A binder to this site on a bacterial peptidylprolyl isomerase faces a mixed chemical problem. Aliphatic and aromatic side chains lie beside loops bearing arginines, glutamines and exposed backbone, so covering the nonpolar surface also means accommodating polar groups that would otherwise bond to water.

Target sequence: MTASHILIAYKGAQRANPTVTRTKEQAKAEAEKLAKEASKPGADFAELAKKNSDGPSAPRGGSLGDFSKGQMVKPFADAAFALKPGEVTKAPVETGFGFHVIKRDK

Starting nanobody: QVQLQESGGGLVQPGGSLRLSCAASGFTLDDYDMSWVRQAPGEGREWVSRIYAGSDYTYYADSVKGRFTIARDNVKNTLYLLMDSLKSDDTAVYYCARDRGADDVVMTADYWGQGTQVTVSS

The two are predicted to dock like this:
């Protein structure tokens, strides 16, 4: 499987950049907004990730490359493997790092 | 040059405990995300725990959370997996792996040890 994601971190999330000041509720709301935007026909997921993601993959458009289910943190894995190719998660996926919007690329 | 050597496996009764060790050479453990990966016969590999570079932040798979503890000893350049409340489902070969650290939610392995067998049987 190949997937990409956008991470929206909050103050106090694991490994969050010190400049992140949003609350957990604000991060969830922002991720919900981004999930809707990313689900629109013609949306550019990579540009959304570059502009919005707090994760280390942001400069790569959120690209995670190719991986198996056992290589992913479980909440992320469960959500990613439920997607069909080209699909985006409709609701944010929570991990200890924050809220994720996930796109299955292949 | 890079080498990882696991030890501490063995046969243990359900409810028992083991401590796995992974001696690292050729690199500094604290500079890399490090993982324990297990594989039971006929199954895929499962990343059971990760400790993140330069920090005390850790990840545990739901299957082991609350029972296993990953720890790093930077003086000995050795990674540990402390396993408590062992179950038959924990029977596997356990590998120490150096992670590329490309992302927080995806775990990888550049280098693997030879593995150490853990067998939990009644």
């Amino acid at each position: 499987m190949t997937a990409s994601h956008i991470l929206i971190a909050y103050k106090g999330a694991q490994r969050a950049n010190p400049t992140v000041t949003r609350t957990k509720e604000q991060a969830k709301a922002e991720a919900e907004k981004l999930a809707k935007e990313a689900s629109k026909p013609g949306a550019d997921f990579a540009e959304l990730a570059k502009k919005n993601s707090d994760g280390p993959s942001a400069p790569r458009g959120g690209s995670l490359g190719d991986f198996s289910k056992g290589q992913m943190v479980k909440p992320f894995a469960d959500a990613a493997f439920a997607l069909k190719p080209g699909e985006v998660t409709k609701a944010p996926v929570e991990t200890g790092f924050g809220f994720h919007v996930i796109k299955r690329d292949k | 040059q890079v080498q990882l050597q696991e030890s501490g496996g063995g046969l243990v009764q359900p409810g028992g405990s083991l401590r796995l060790s992974c001696a690292a050479s050729g690199f500094t453990l604290d500079d890399y995300d490090m993982s324990w990966v297990r594989q039971a016969p006929g199954e895929g590999r499962e990343w059971v725990s990760r400790i993140y570079a330069g920090s005390d932040y850790t990840y545990y798979a739901d299957s082991v959370k609350g029972r296993f503890t990953i720890a790093r000893d930077n003086v000995k350049n050795t990674l540990y997996l402390l396993m408590d409340s062992l179950k038959s489902d924990d029977t596997a070969v356990y590998y120490c792996a150096r992670d590329r650290g490309a992302d927080d939610v995806v775990m990888t392995a550049d280098y693997w040890g030879q593995g150490t067998q853990v067998t939990v049987s009644s």

Residues are numbered sequentially along each chain, not by an antibody scheme. All structures and outcomes here are computed, and none has been measured. Each trial makes one mutation in the reference, the best design so far, and only a favored mutation is carried forward.

## Trial 1: V106F

Binder Val106, in the CDR3 loop, rests against target Leu64 and Phe67. The calculation strongly disfavors phenylalanine here. No reliable pose emerges, so the idea that the ring is too bulky remains an inference.

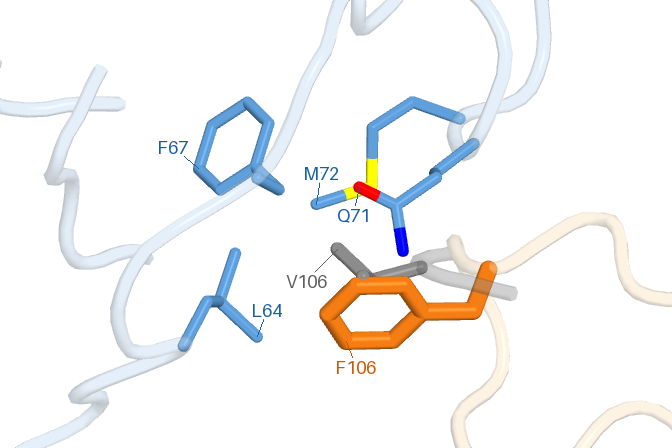
V106F, with the old side chain in gray, the new one in orange, and target Leu64, Phe67, Gln71 and Met72 in blue. In every panel, a dashed line is a polar contact in that particular model; the text counts only contacts that most of the models share.

## Trial 2: T108G

Glycine replaces Thr108, a CDR3 residue that only grazes target Gln71. The mutation is strongly disfavored, and the complex cannot be placed with confidence. So slight a contact hardly explains this, but glycine may make the loop too flexible.

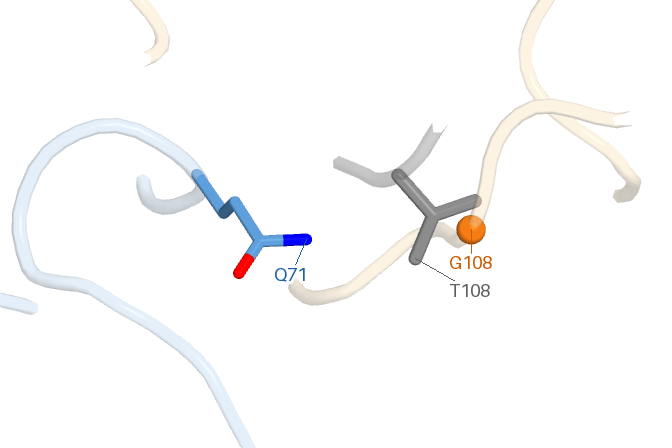
T108G beside target Gln71.

## Trial 3: Y52F

This mutation removes the hydroxyl from CDR2 Tyr52, which lies against target Arg15 and Phe97. The calculation is essentially indifferent, and tyrosine stays. Phe52 keeps only the Arg15 contact, while other contacts shift in both directions, suggesting that the hydroxyl contributes little overall.

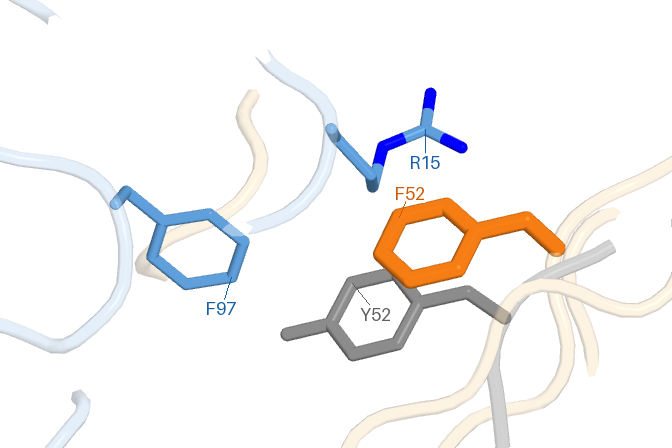
Y52F with target Arg15 and Phe97.

## Trial 4: M107T

Met107 of CDR3 hydrogen-bonds through its backbone to target Gln71 and packs against Gln71 and Met72. Threonine is heavily disfavored and yields no dependable structure. A short, polar side chain may cover this surface poorly.

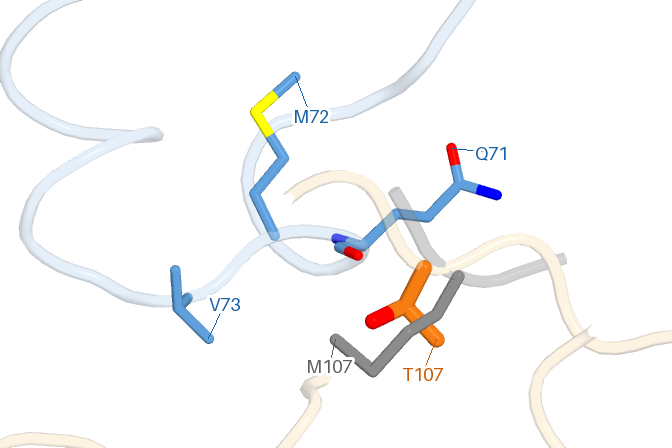
M107T near target Gln71, Met72 and Val73.

## Trial 5: M107F

The same methionine, lying on target Gln71 and Met72, now becomes phenylalanine. The calculation favors this variant, which becomes the reference. Phe107 preserves the hydrogen bonds and packing and also reaches target Val73. The broader nonpolar contact plausibly outweighs the loss of a backbone hydrogen bond between binder Trp47 and target Gly70.

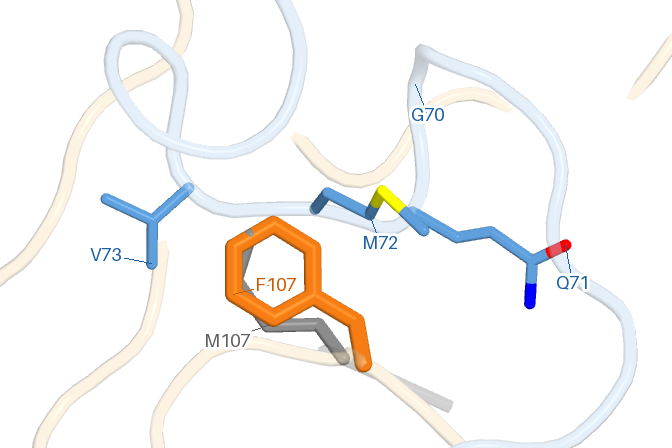
M107F along target Gly70 to Val73.

## Trial 6: F107Q

Glutamine takes the place of binder Phe107, which spans target Gln71, Met72 and Val73. It is strongly disfavored, with no trustworthy pose to inspect. Since glutamine could offer the same backbone hydrogen bonds, the likelier fault is its polar side chain.

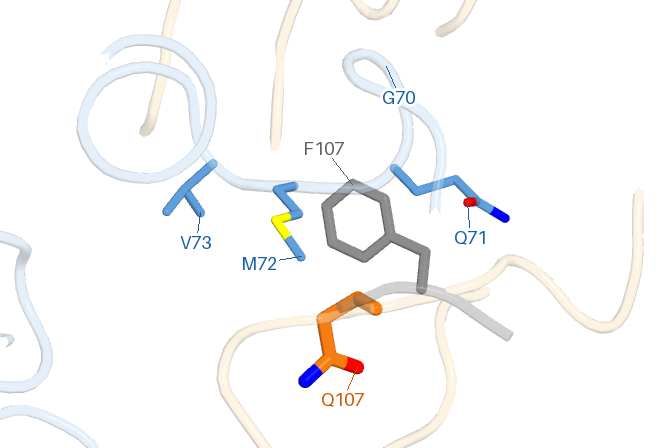
F107Q along target Gly70 to Val73.

## Trial 7: A102I

Ala102 of CDR3 meets target Arg60 through a backbone hydrogen bond. Isoleucine is favored and joins Phe107 in the reference. It retains that bond and adds packing against target Leu64, probably burying more nonpolar surface, although binder Asp62 loses a salt bridge to target Lys74.

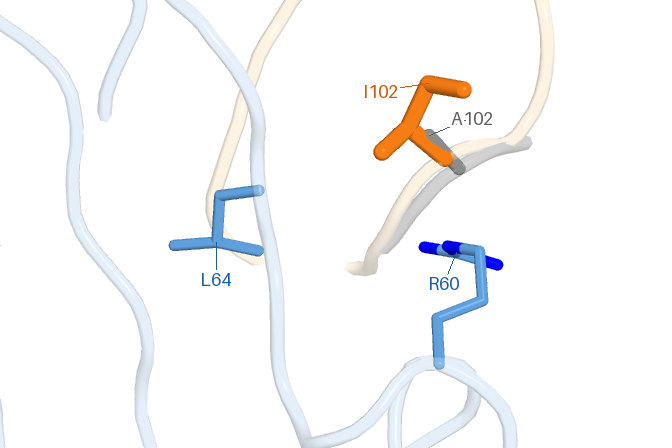
A102I with target Arg60 and Leu64.

## Trial 8: D104H

Histidine replaces CDR3 Asp104, which forms a salt bridge with target Arg15 and touches both Arg15 and Phe97. The mutation is neither favored nor disfavored, so aspartate remains. His104 gives up the bridge but keeps the packing and extends it to target Pro56, which may compensate.

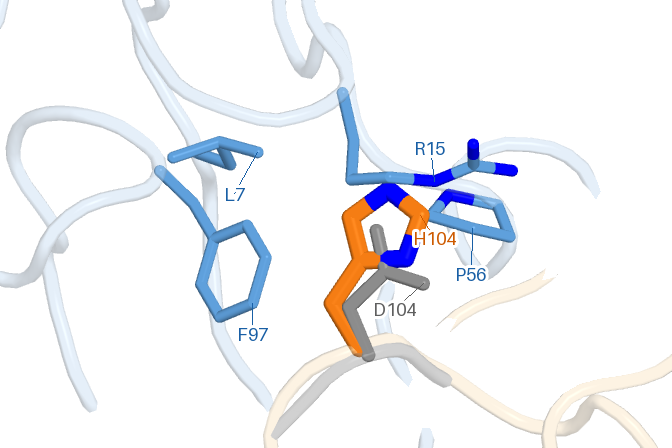
D104H among target Leu7, Arg15, Pro56 and Phe97.

## Trial 9: V105L

Val105 of CDR3 sits among target Leu64, Val73, Phe76 and Phe97, its backbone paired with that of Val73. Leucine is disfavored by a wide margin. It keeps the backbone bond, loses Leu64 and reaches target His5 and His100. Added contacts need not mean a better fit, and this pocket seems to prefer the shape of valine.

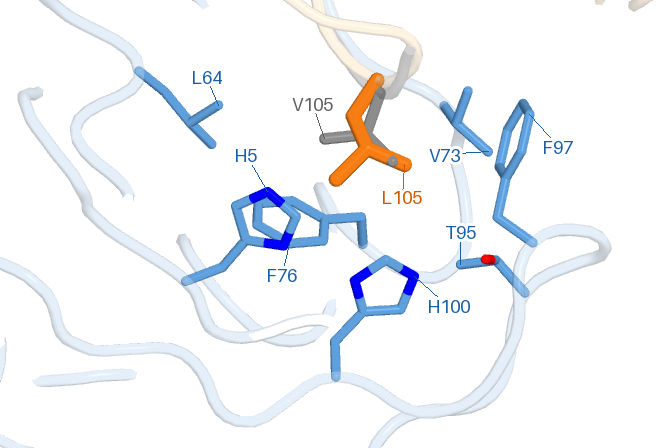
V105L amid target residues including His5, Val73, Phe76, Phe97 and His100.

## Trial 10: Y57L

In CDR2, leucine replaces Tyr57, which leans on target Gln14 and Phe97. The calculation disfavors the change. Leu57 merely brushes target Arg15, and binder Tyr52 also loses contact with Phe97, so the original tyrosine may help to seat its neighbor.

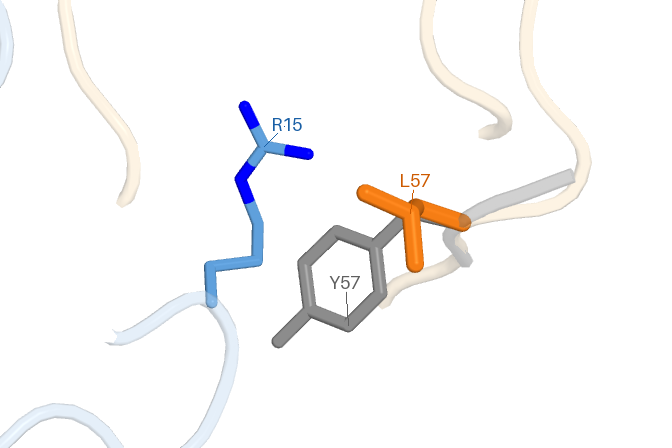
Y57L near target Arg15, with the old binder laid onto the new pose.

## Trial 11: V106A

Binder Val106, in contact with target Leu64 and Phe67, is shortened to alanine. This variant is disfavored. Ala106 still touches Phe67 but no longer reaches Leu64, which probably leaves the hydrophobic patch underfilled.

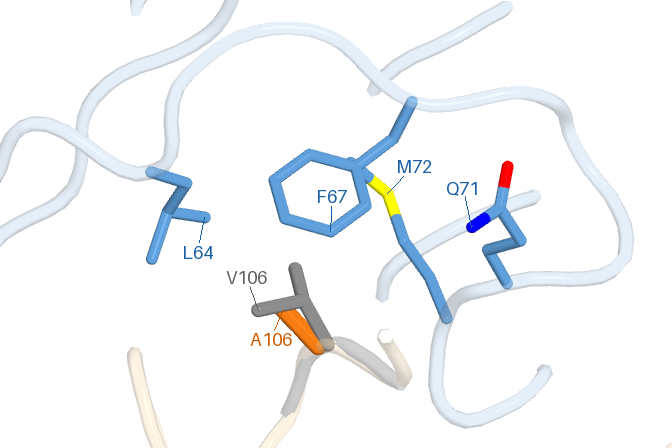
V106A with target Leu64, Phe67, Gln71 and Met72.

## Trial 12: Y59A

Tyr59 of CDR2 covers target Val73 and hydrogen-bonds to the backbone of Lys74. Its replacement by alanine is strongly disfavored. Ala59 makes no persistent contact, binder Val105 loses target Phe97, and binder Phe107 loses target Met72 and Val73. The tyrosine thus appears to support CDR3 packing as well as its own.

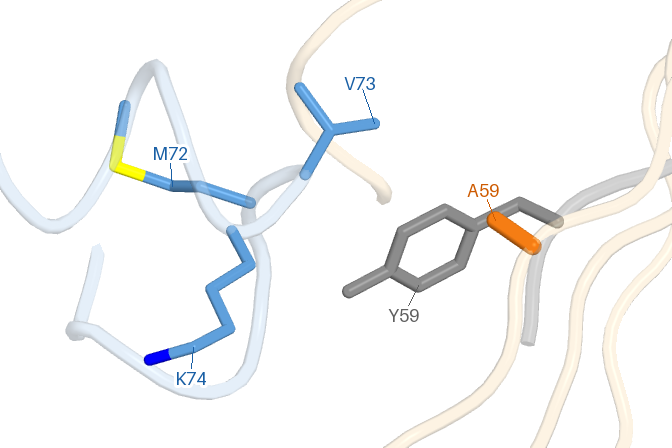
Y59A beside target Met72, Val73 and Lys74.

## Trial 13: T108S

Serine replaces binder Thr108, which has no stable target contact in the current reference. The mutation is favored by the calculation and is carried forward. Ser108 only skims target Phe67, too little to explain the gain. Dropping the methyl group while keeping the hydroxyl may suit the loop's conformation.

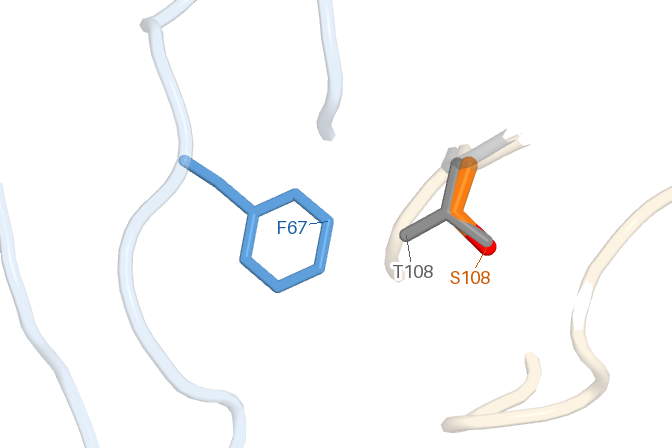
T108S near target Phe67.

## Trial 14: V106Y

Tyrosine is placed at binder position 106, where valine still meets target Leu64 and Phe67. The calculation strongly disfavors it. Tyr106 bonds to the backbone of target Asp66 and lies against Phe67, Gln71 and Met72, but both it and binder Ile102 lose Leu64. The large ring apparently disturbs packing that its hydrogen bond cannot replace.

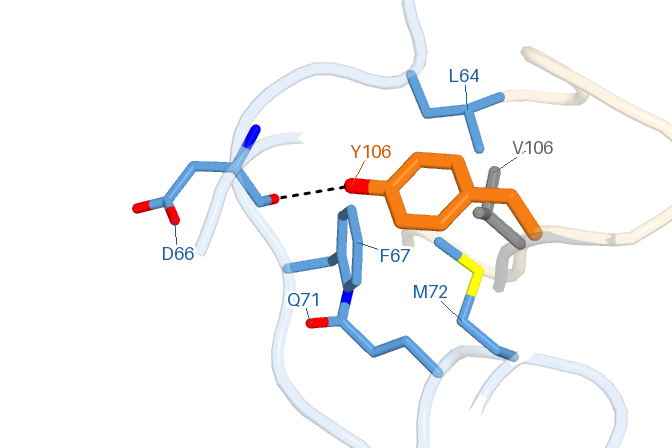
V106Y with target Leu64, Asp66, Phe67, Gln71 and Met72.

## Trial 15: I102V

Binder Ile102, now touching target Leu64 and Phe67 and bonded through its backbone to Arg60, becomes valine. The calculation shows no clear preference, and isoleucine is retained. Val102 loses Phe67 but keeps Arg60 and Leu64, which suggests that reaching Leu64 is the useful feature.

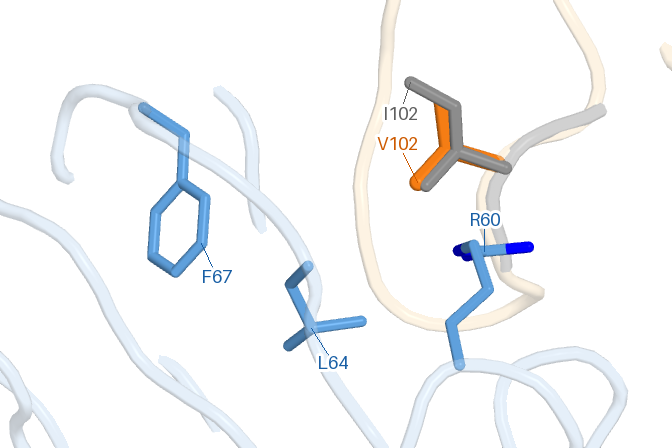
I102V with target Arg60, Leu64 and Phe67.

## Trial 16: V105P

Proline replaces binder Val105, which contacts target Val73, Phe76 and Phe97 and pairs with the Val73 backbone. The variant is disfavored. The hydrogen bond survives, but packing moves from Val73 and Phe97 to target His5 and His100. As with leucine, the side-chain shape probably matches the pocket less well.

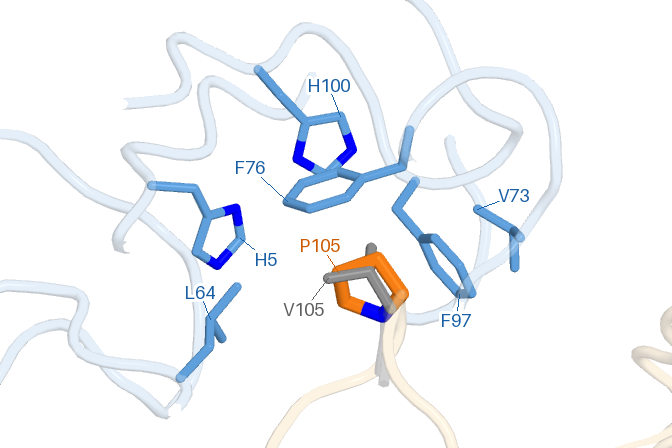
V105P amid target His5, Leu64, Val73, Phe76, Phe97 and His100.

## Trial 17: Y52W

Binder Tyr52, against target Arg15 and Phe97, is enlarged to tryptophan. The calculation disfavors this mutation. Trp52 keeps both partners, but binder Ala53 loses its backbone hydrogen bond to Arg15, and binder Tyr57 shifts from target Gln14 and Phe97 to Arg15. The cost seems to lie in displaced neighbors.

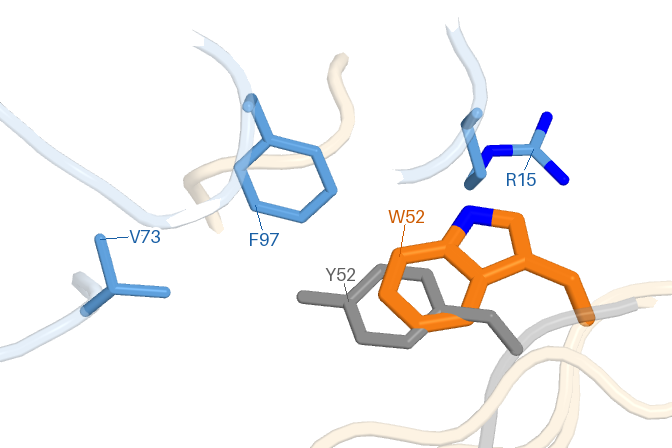
Y52W with target Arg15, Val73 and Phe97.

## Trial 18: Y57F

Phenylalanine replaces binder Tyr57, which rests on target Gln14 and Phe97. The change is disfavored. Phe57 holds Gln14 but exchanges Phe97 for target Arg15, so the hydroxyl may help to position the ring.

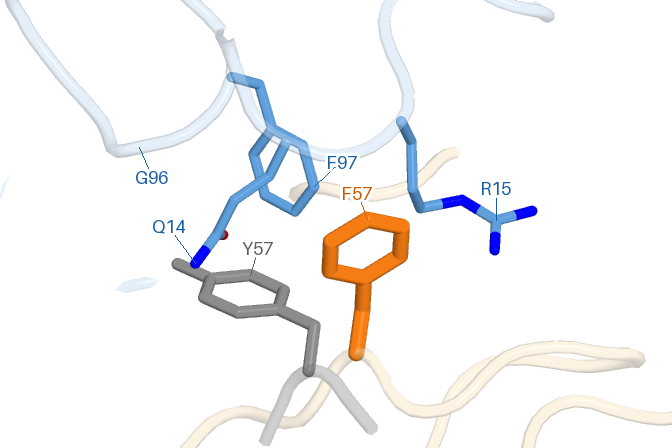
Y57F near target Gln14, Arg15, Gly96 and Phe97.

## The resulting design and the preferences of the site

The best design carries A102I, M107F and T108S. The calculation strongly favors it over the start, and its interface is predicted with confidence.

Final sequence: QVQLQESGGGLVQPGGSLRLSCAASGFTLDDYDMSWVRQAPGEGREWVSRIYAGSDYTYYADSVKGRFTIARDNVKNTLYLLMDSLKSDDTAVYYCARDRGIDDVVFSADYWGQGTQVTVSS

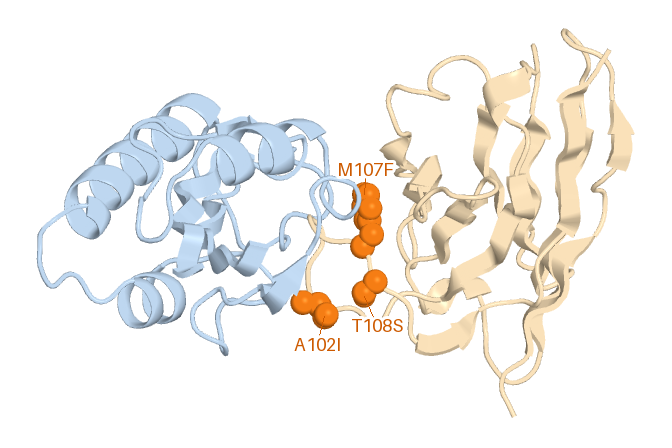
The final complex, with the target in pale blue, the binder in pale orange, and the side chains changed by A102I, M107F and T108S as orange spheres.

The predictions favor a CDR3 that pairs its backbone with target Gln71 and Val73 and presents closely fitted nonpolar side chains. Valine is the best residue tried at binder positions 105 and 106, facing target Phe76 and Phe97 from the first and Leu64 and Phe67 from the second. Position 107 prefers a large hydrophobic group, with phenylalanine ahead of methionine. Position 102 does well with isoleucine or valine, either of which reaches target Leu64, and serine is preferred at 108. Position 104 accepts histidine as readily as aspartate, so its salt bridge appears replaceable. Binder Asp103 hydrogen-bonds to target His5 and Ser57, but its importance is untested.

In CDR2, the predictions favor tyrosine at 57 and 59, and either tyrosine or phenylalanine at 52. They argue against tryptophan at 52, leucine or phenylalanine at 57, proline at 105 and alanine at 106. The changes they penalize most are alanine at 59, leucine at 105, an aromatic ring at 106, a polar side chain at 107 and glycine at 108.